# Substitutions in a nanobody directed at a DUF7343 protein

The target was a protein containing DUF7343, a domain of unknown function, and the binder was a nanobody. Both are numbered sequentially along the chains shown, without an antibody numbering scheme.

Target sequence: MKTYYAPGNGNGRENTAVVLKTLKPEERSIVNVLDAHGGTYLQKYITREAGLSRLKTHRMVAALSERGIVQVEKYGNTNQVKLAKWFHDGMHQP

Starting nanobody: DVQLVESGGGLVQPGGSLRLSCAASESIFGNSLMAWYRQGPGEQRELVAVITSEGNAGYADSVKGRFTISRDNAKNMVYLLMSNLRPEDTAVYYCNRVGGGPWGQGTQVTVSS

Structure prediction before any mutation:
Amino acid sequence: MKTYYAPGNGNGRENTAVVLKTLKPEERSIVNVLDAHGGTYLQKYITREAGLSRLKTHRMVAALSERGIVQVEKYGNTNQVKLAKWFHDGMHQP
Amino acid sequence: DVQLVESGGGLVQPGGSLRLSCAASESIFGNSLMAWYRQGPGEQRELVAVITSEGNAGYADSVKGRFTISRDNAKNMVYLLMSNLRPEDTAVYYCNRVGGGPWGQGTQVTVSS
């Protein structure tokens, strides 16, 4: 009987840690701002708190969305940005 | 139009190498964060490696230094070069974009003498 040593699917923290290694510093700043606000924030406020230009924030939020790390929803004249549940949960798993 | 096709698995001896391939539809592939996962018998699926559309990669600690993920954006292909294979690498390997989507059939990798 073979013994299987691969970590189980319940290790969401390790999965999120692997994905975090792919982030550029400014993308990490956006993720950190979102996490500080419970995982959901308006893009205009992310711009201010991450210390990025509006254009750079827009581009990086779009890139994070295409990677499945955030979800983006139009909200008036800005966007509501939300960390994907699998990613946000992995940031807070023991 | 949505399809993920993994290939390149097989039986190899410990210390051997394999290269897995994944063909994905443009709707899955695009600029997505692409990944390889694996699932051993009786285990849950685990993330092995990820790669951005720009080529930045991340690896699980258990495979770092032995596996290399790469992608060909022109062909919508993702690859996993596995070197110095160990019996504990035995699993069905799946590709997908990170964060969801339907799964392919996977490709079996068996490391045994």

The site comprised helical target residues, including N15, V18, V19, K21, T22, E66, R67 and W86, and loop residues such as N9 and K24. The nanobody met it with all three complementarity-determining regions (CDRs) and part of its framework. All structures and binding outcomes here were computed, not measured.

Each mutant was built from and compared with the reference, the best design up to that point, initially the starting nanobody. Substitutions always refer to the binder.

## 1. E54D

E54 in CDR2 formed a salt bridge with target K24. With aspartate, the modelled interaction got weaker. The bridge survived and binder V50 gained contact with target T22, so the contacts do not explain the loss, although a shorter acid may reach the lysine less comfortably.

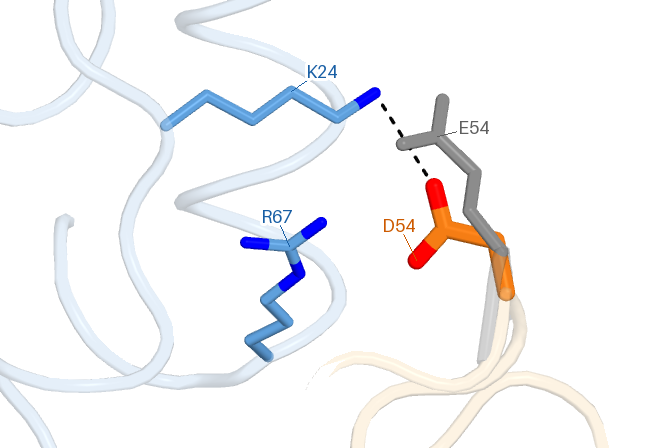
E54D near target K24 and R67, with the old side chain gray, the new one orange and target residues blue. Each close-up shows one of several predicted models, with close polar atoms joined by dashes; the description keeps to bonds found in a majority of the models.

## 2. P102R

P102 in CDR3 had no lasting contact with the target. Arginine left predicted binding about the same. It found no partner either, suggesting that this position lay outside the interface.

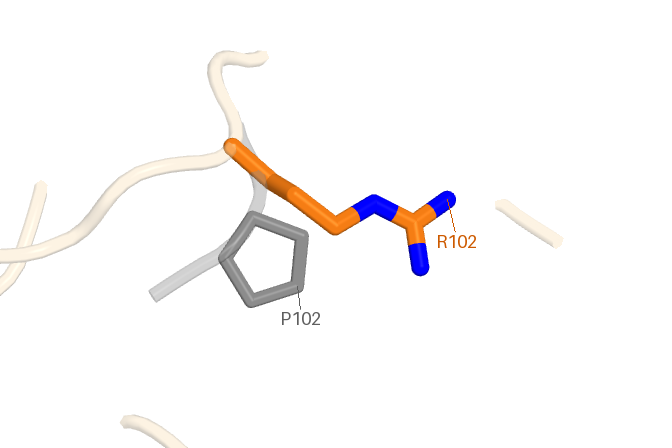
P102R, with no target residue close enough to be drawn.

## 3. T52D+A57P+G58F

In CDR2, T52 rested against target T22, A57 grazed it, and G58 lay lightly against V18, K21 and T22. The mutant was expected to be a far weaker binder and could not be placed reliably. A buried charge, a constrained backbone or a crowded aromatic ring could each have been responsible.

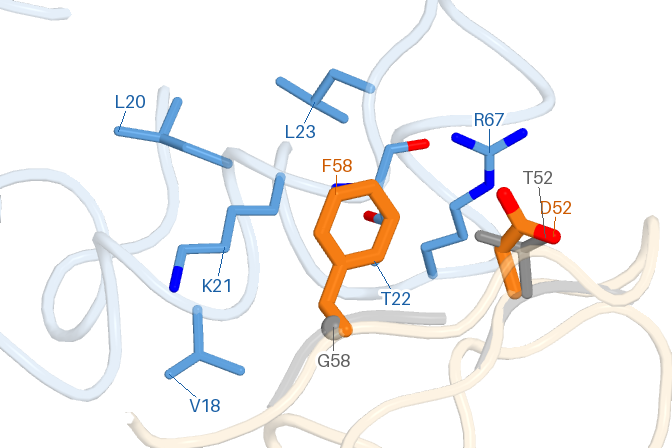
G58F and T52D laid onto the earlier pose, near target V18, K21, T22 and R67.

## 4. S32Q+V98T

S32 in CDR1 brushed target E66, while V98 in CDR3 packed against W86. The modelled interaction weakened, and the binding geometry became uncertain. A hydroxyl may suit the tryptophan ring less well than valine's methyl group, but the glutamine could also have been at fault.

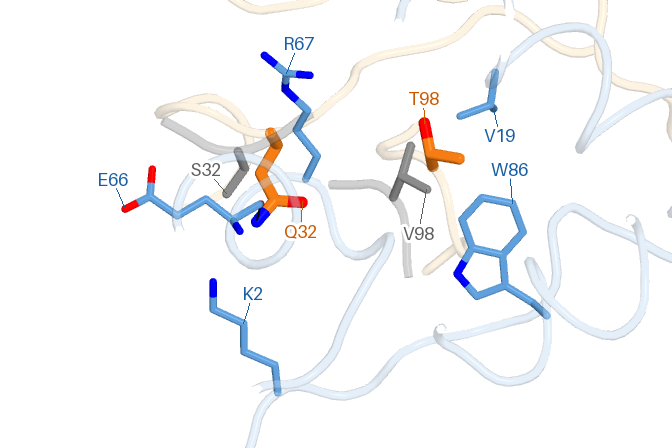
V98T and S32Q near target V19, E66, R67 and W86.

## 5. L33Y

L33 in CDR1 nestled against target V19 and R67. Tyrosine made the predicted interaction much weaker, with no dependable arrangement of the complex. Its long, rigid side chain probably did not fit the space that leucine filled.

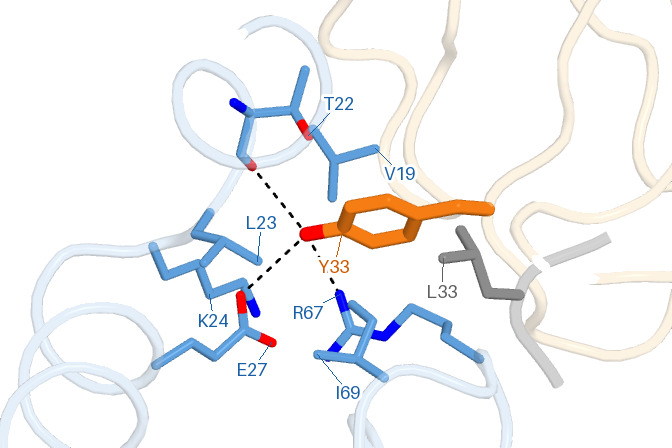
L33Y near target V19, T22, R67 and I69.

## 6. G99S

G99 in CDR3 made no persistent target contact. Modelled binding was essentially unchanged by serine. The new side chain only skimmed target E66, R67 and G68, apparently too lightly to matter.

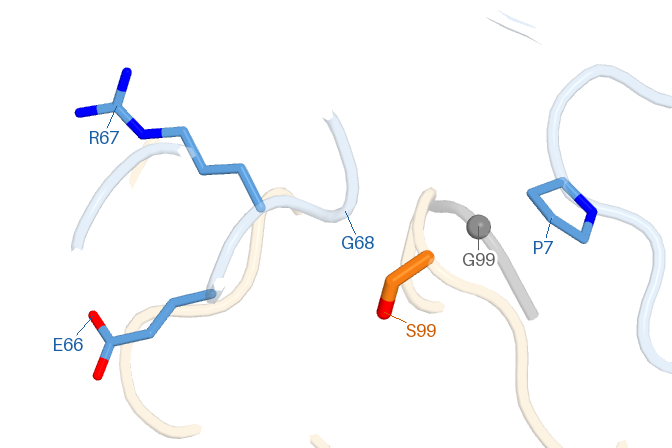
G99S near target E66, R67 and G68, with the old binder laid onto the new pose.

## 7. G99T+P102R

Neither G99 nor P102 engaged the target steadily. With both replaced, the modelled interaction got stronger, and this mutant became the reference. T99 packed against target G68, binder V50 gained contact with T22, and R102 remained free. Since P102R alone had been neutral, threonine was the likely cause: it has a methyl group that serine lacks, and a target glycine leaves room for close approach.

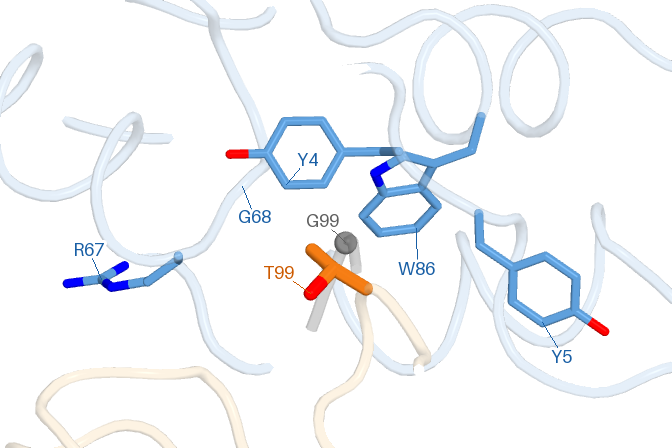
G99T near target Y4, R67 and G68.

## 8. E54Q

E54 still formed its salt bridge with target K24. The glutamine mutant was expected to bind far more weakly. Q54 hydrogen-bonded to K24, and binder N31 gained a hydrogen bond to E66. Because glutamine is about the size of glutamate, the missing charge was the likely cause; aspartate, which kept the charge, had cost less.

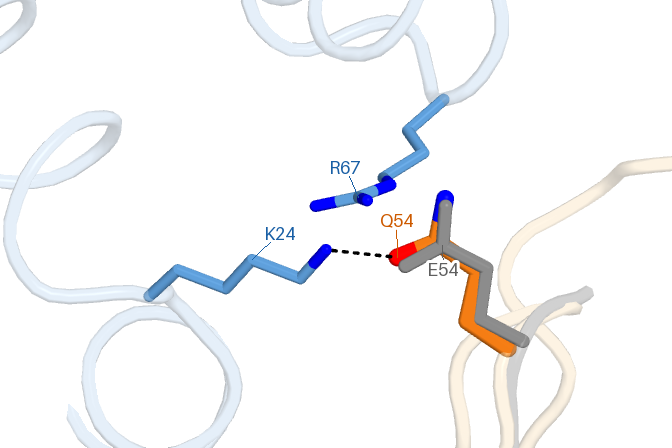
E54Q near target K24 and R67.

## 9. N31H+Y59M+T99L

N31 in CDR1 now only grazed target E66, the backbone of Y59 in CDR2 hydrogen-bonded to K21, and T99 lay against G68. Predicted binding fell sharply, and no convincing complex emerged. Leucine may have been too large beside G68, though the three effects could not be separated.

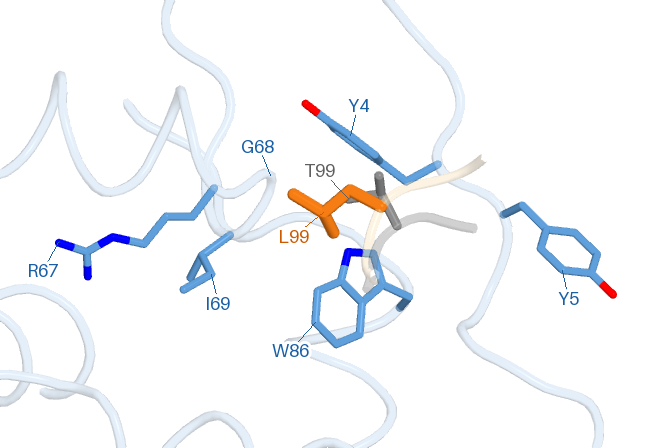
T99L laid onto the earlier pose, near target Y4, R67 and G68.

## 10. G58V+G100E+G101I

G58 lightly touched target V18, K21 and T22, while G100 and G101 in CDR3 brushed Y5. Replacing all three greatly weakened the modelled interaction and left the nanobody's position in doubt. Glycine permits tight approaches and unusual backbone angles, either of which may have been lost.

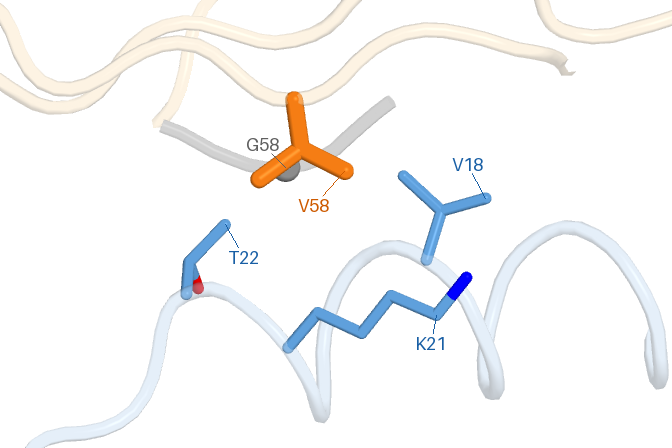
G58V near target V18, K21 and T22.

## 11. G101T

G101 made only glancing contact with target Y5. The threonine mutant was expected to be a stronger binder and became the reference, retaining T99 and R102. T101 packed against target Y4, plausibly by offering the aromatic ring a surface that glycine could not.

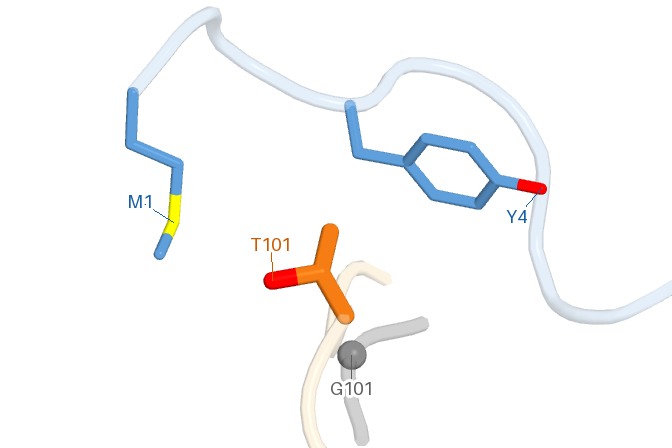
G101T near target M1 and Y4.

## 12. A57H+G100N

A57 skimmed target K21 and T22, and G100 now had no steady partner. The predicted interaction hardly changed, and the reference was kept. H57 remained at the margin and N100 made no lasting contact, so both positions appeared to have room to spare.

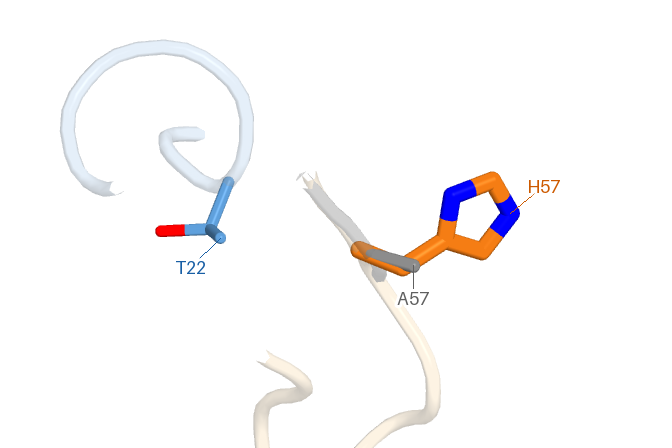
A57H near target T22.

## 13. S32A+A57I+R102S

S32 grazed target E66, A57 grazed K21 and T22, and R102 had no regular contact. The modelled interaction strengthened, and all three substitutions passed into the new reference. The new residues touched the target no more than the old, and T101 lost its packing against Y4. The contacts therefore did not explain the gain, and no single substitution could be credited.

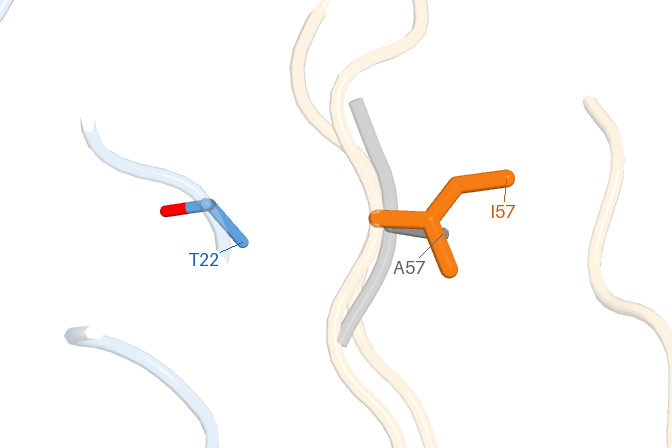
A57I near target T22.

## 14. T99G

In this reference, T99 packed against both target Y4 and G68. Restoring glycine gave a weaker predicted binder. Position 99 lost its contacts and the nanobody shifted, gaining hydrogen bonds from its L47 backbone to target N15 and from R97 to the target E66 backbone. These evidently did not compensate, supporting the view that threonine helped to seat CDR3.

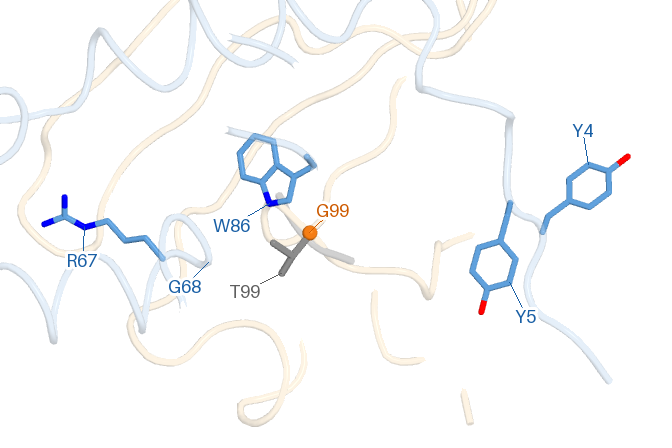
T99G near target Y4, R67 and G68.

## 15. T52E

T52 sat against target T22 and R67. With glutamate, the modelled interaction got much weaker, and the complex could not be predicted with confidence. Despite the nearby arginine, this spot probably lacked room for a long, charged side chain. The failure of mutant 3, which included T52D, was consistent with an acid being unsuitable here.

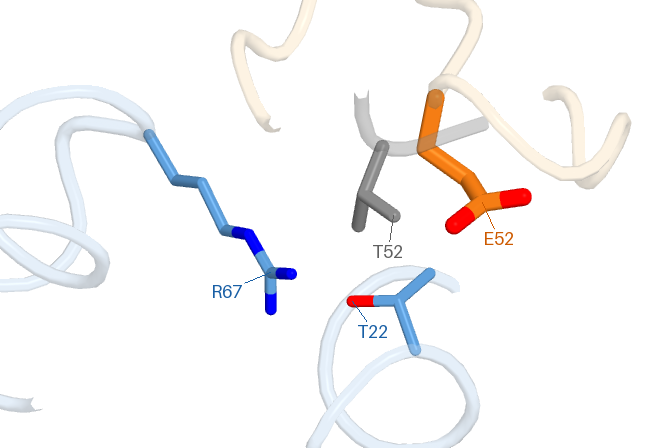
T52E near target T22 and R67.

## 16. N31K

N31 made only slight contact with target E66. Lysine was expected to give a far weaker binder. Yet K31 packed against E66 and formed a salt bridge with it, while binder N56 gained a hydrogen bond to the target T22 backbone. These contacts do not account for the result, a reminder that an added ion pair need not improve a design.

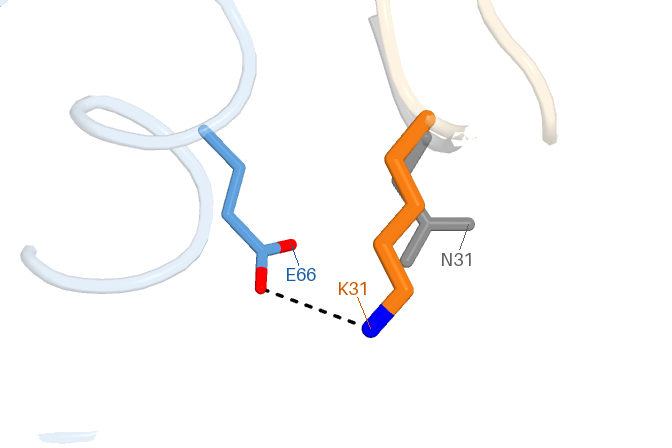
N31K near target E66.

## 17. N31E+A32H+L33I

In CDR1, N31 and A32 brushed target E66, and L33 lay against V19 and R67. A large drop in predicted binding followed, with no trustworthy placement. E31 may have repelled E66, histidine may have crowded the loop, or isoleucine's branching may have spoiled the fit.

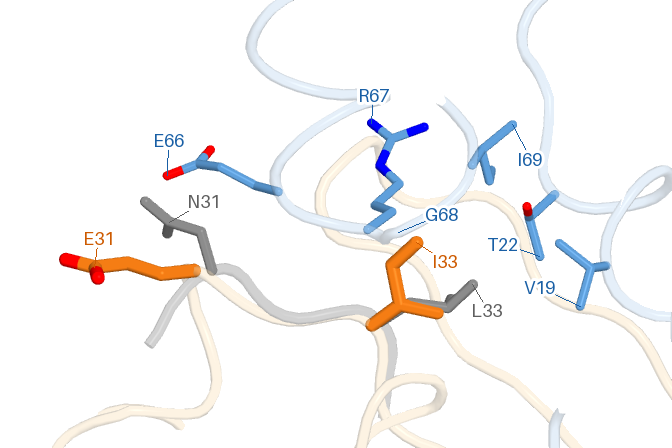
L33I and N31E laid onto the earlier pose, near target V19, E66 and R67.

## 18. I57A+T99G+T101G

I57 skimmed target K21 and T22, T99 packed against Y4 and G68, and T101 had no steady contact. Reverting all three made the modelled interaction far weaker. A57 stayed marginal, G99 merely brushed Y5, and G101 found no partner. The loss exceeded that from T99G alone, suggesting that I57, T101 or both contributed in ways their contacts did not reveal.

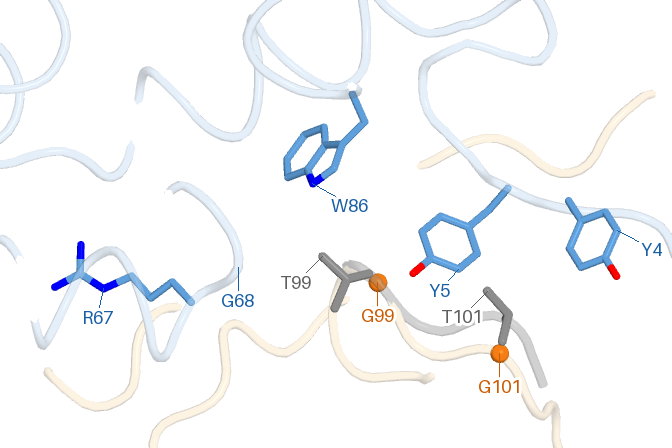
T99G and T101G near target Y4, Y5 and G68.

## The final design and what the target favored

Mutant 13 was the best design overall, differing from the start by S32A+A57I+G99T+G101T+P102S. It was expected to be a far stronger binder, and its interface was predicted with confidence.

Final nanobody: DVQLVESGGGLVQPGGSLRLSCAASESIFGNALMAWYRQGPGEQRELVAVITSEGNIGYADSVKGRFTISRDNAKNMVYLLMSNLRPEDTAVYYCNRVTGTSWGQGTQVTVSS

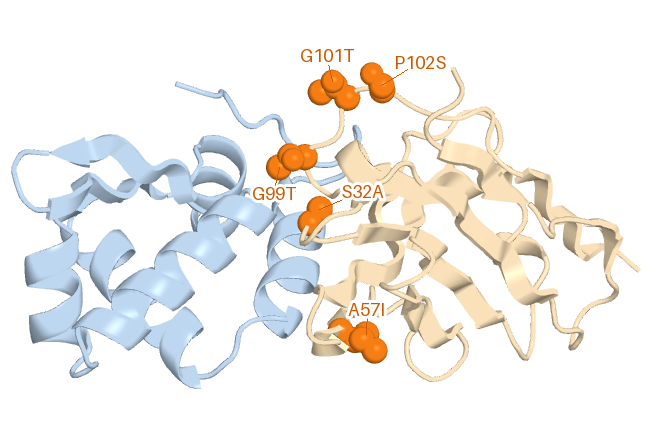
The final complex, with the target pale blue, the binder pale orange and side chains that differ from the start as orange spheres.

The predictions favored a snug core of moderately sized, uncharged binder side chains: L33 against target V19 and R67, T52 against T22 and R67, and V98 against W86. Binder L47 and V50 covered target V18 and its neighbors, Q44 met N9, and D61 paired with K21, although these four were never varied.

The clearest preferences were for glutamate at binder position 54, opposite target K24, and a compact, branched threonine at 99, against Y4 and G68. Threonine at 101 also improved predicted binding, while position 102 appeared tolerant.

The predictions argued against tyrosine at 33, an acid at 52, lysine at 31, and shortening or neutralizing E54. Replacing G58 was also suspect, but was tested only alongside other substitutions. Overall, the models favored keeping the core and the K24 salt bridge intact while adding small side chains along CDR3.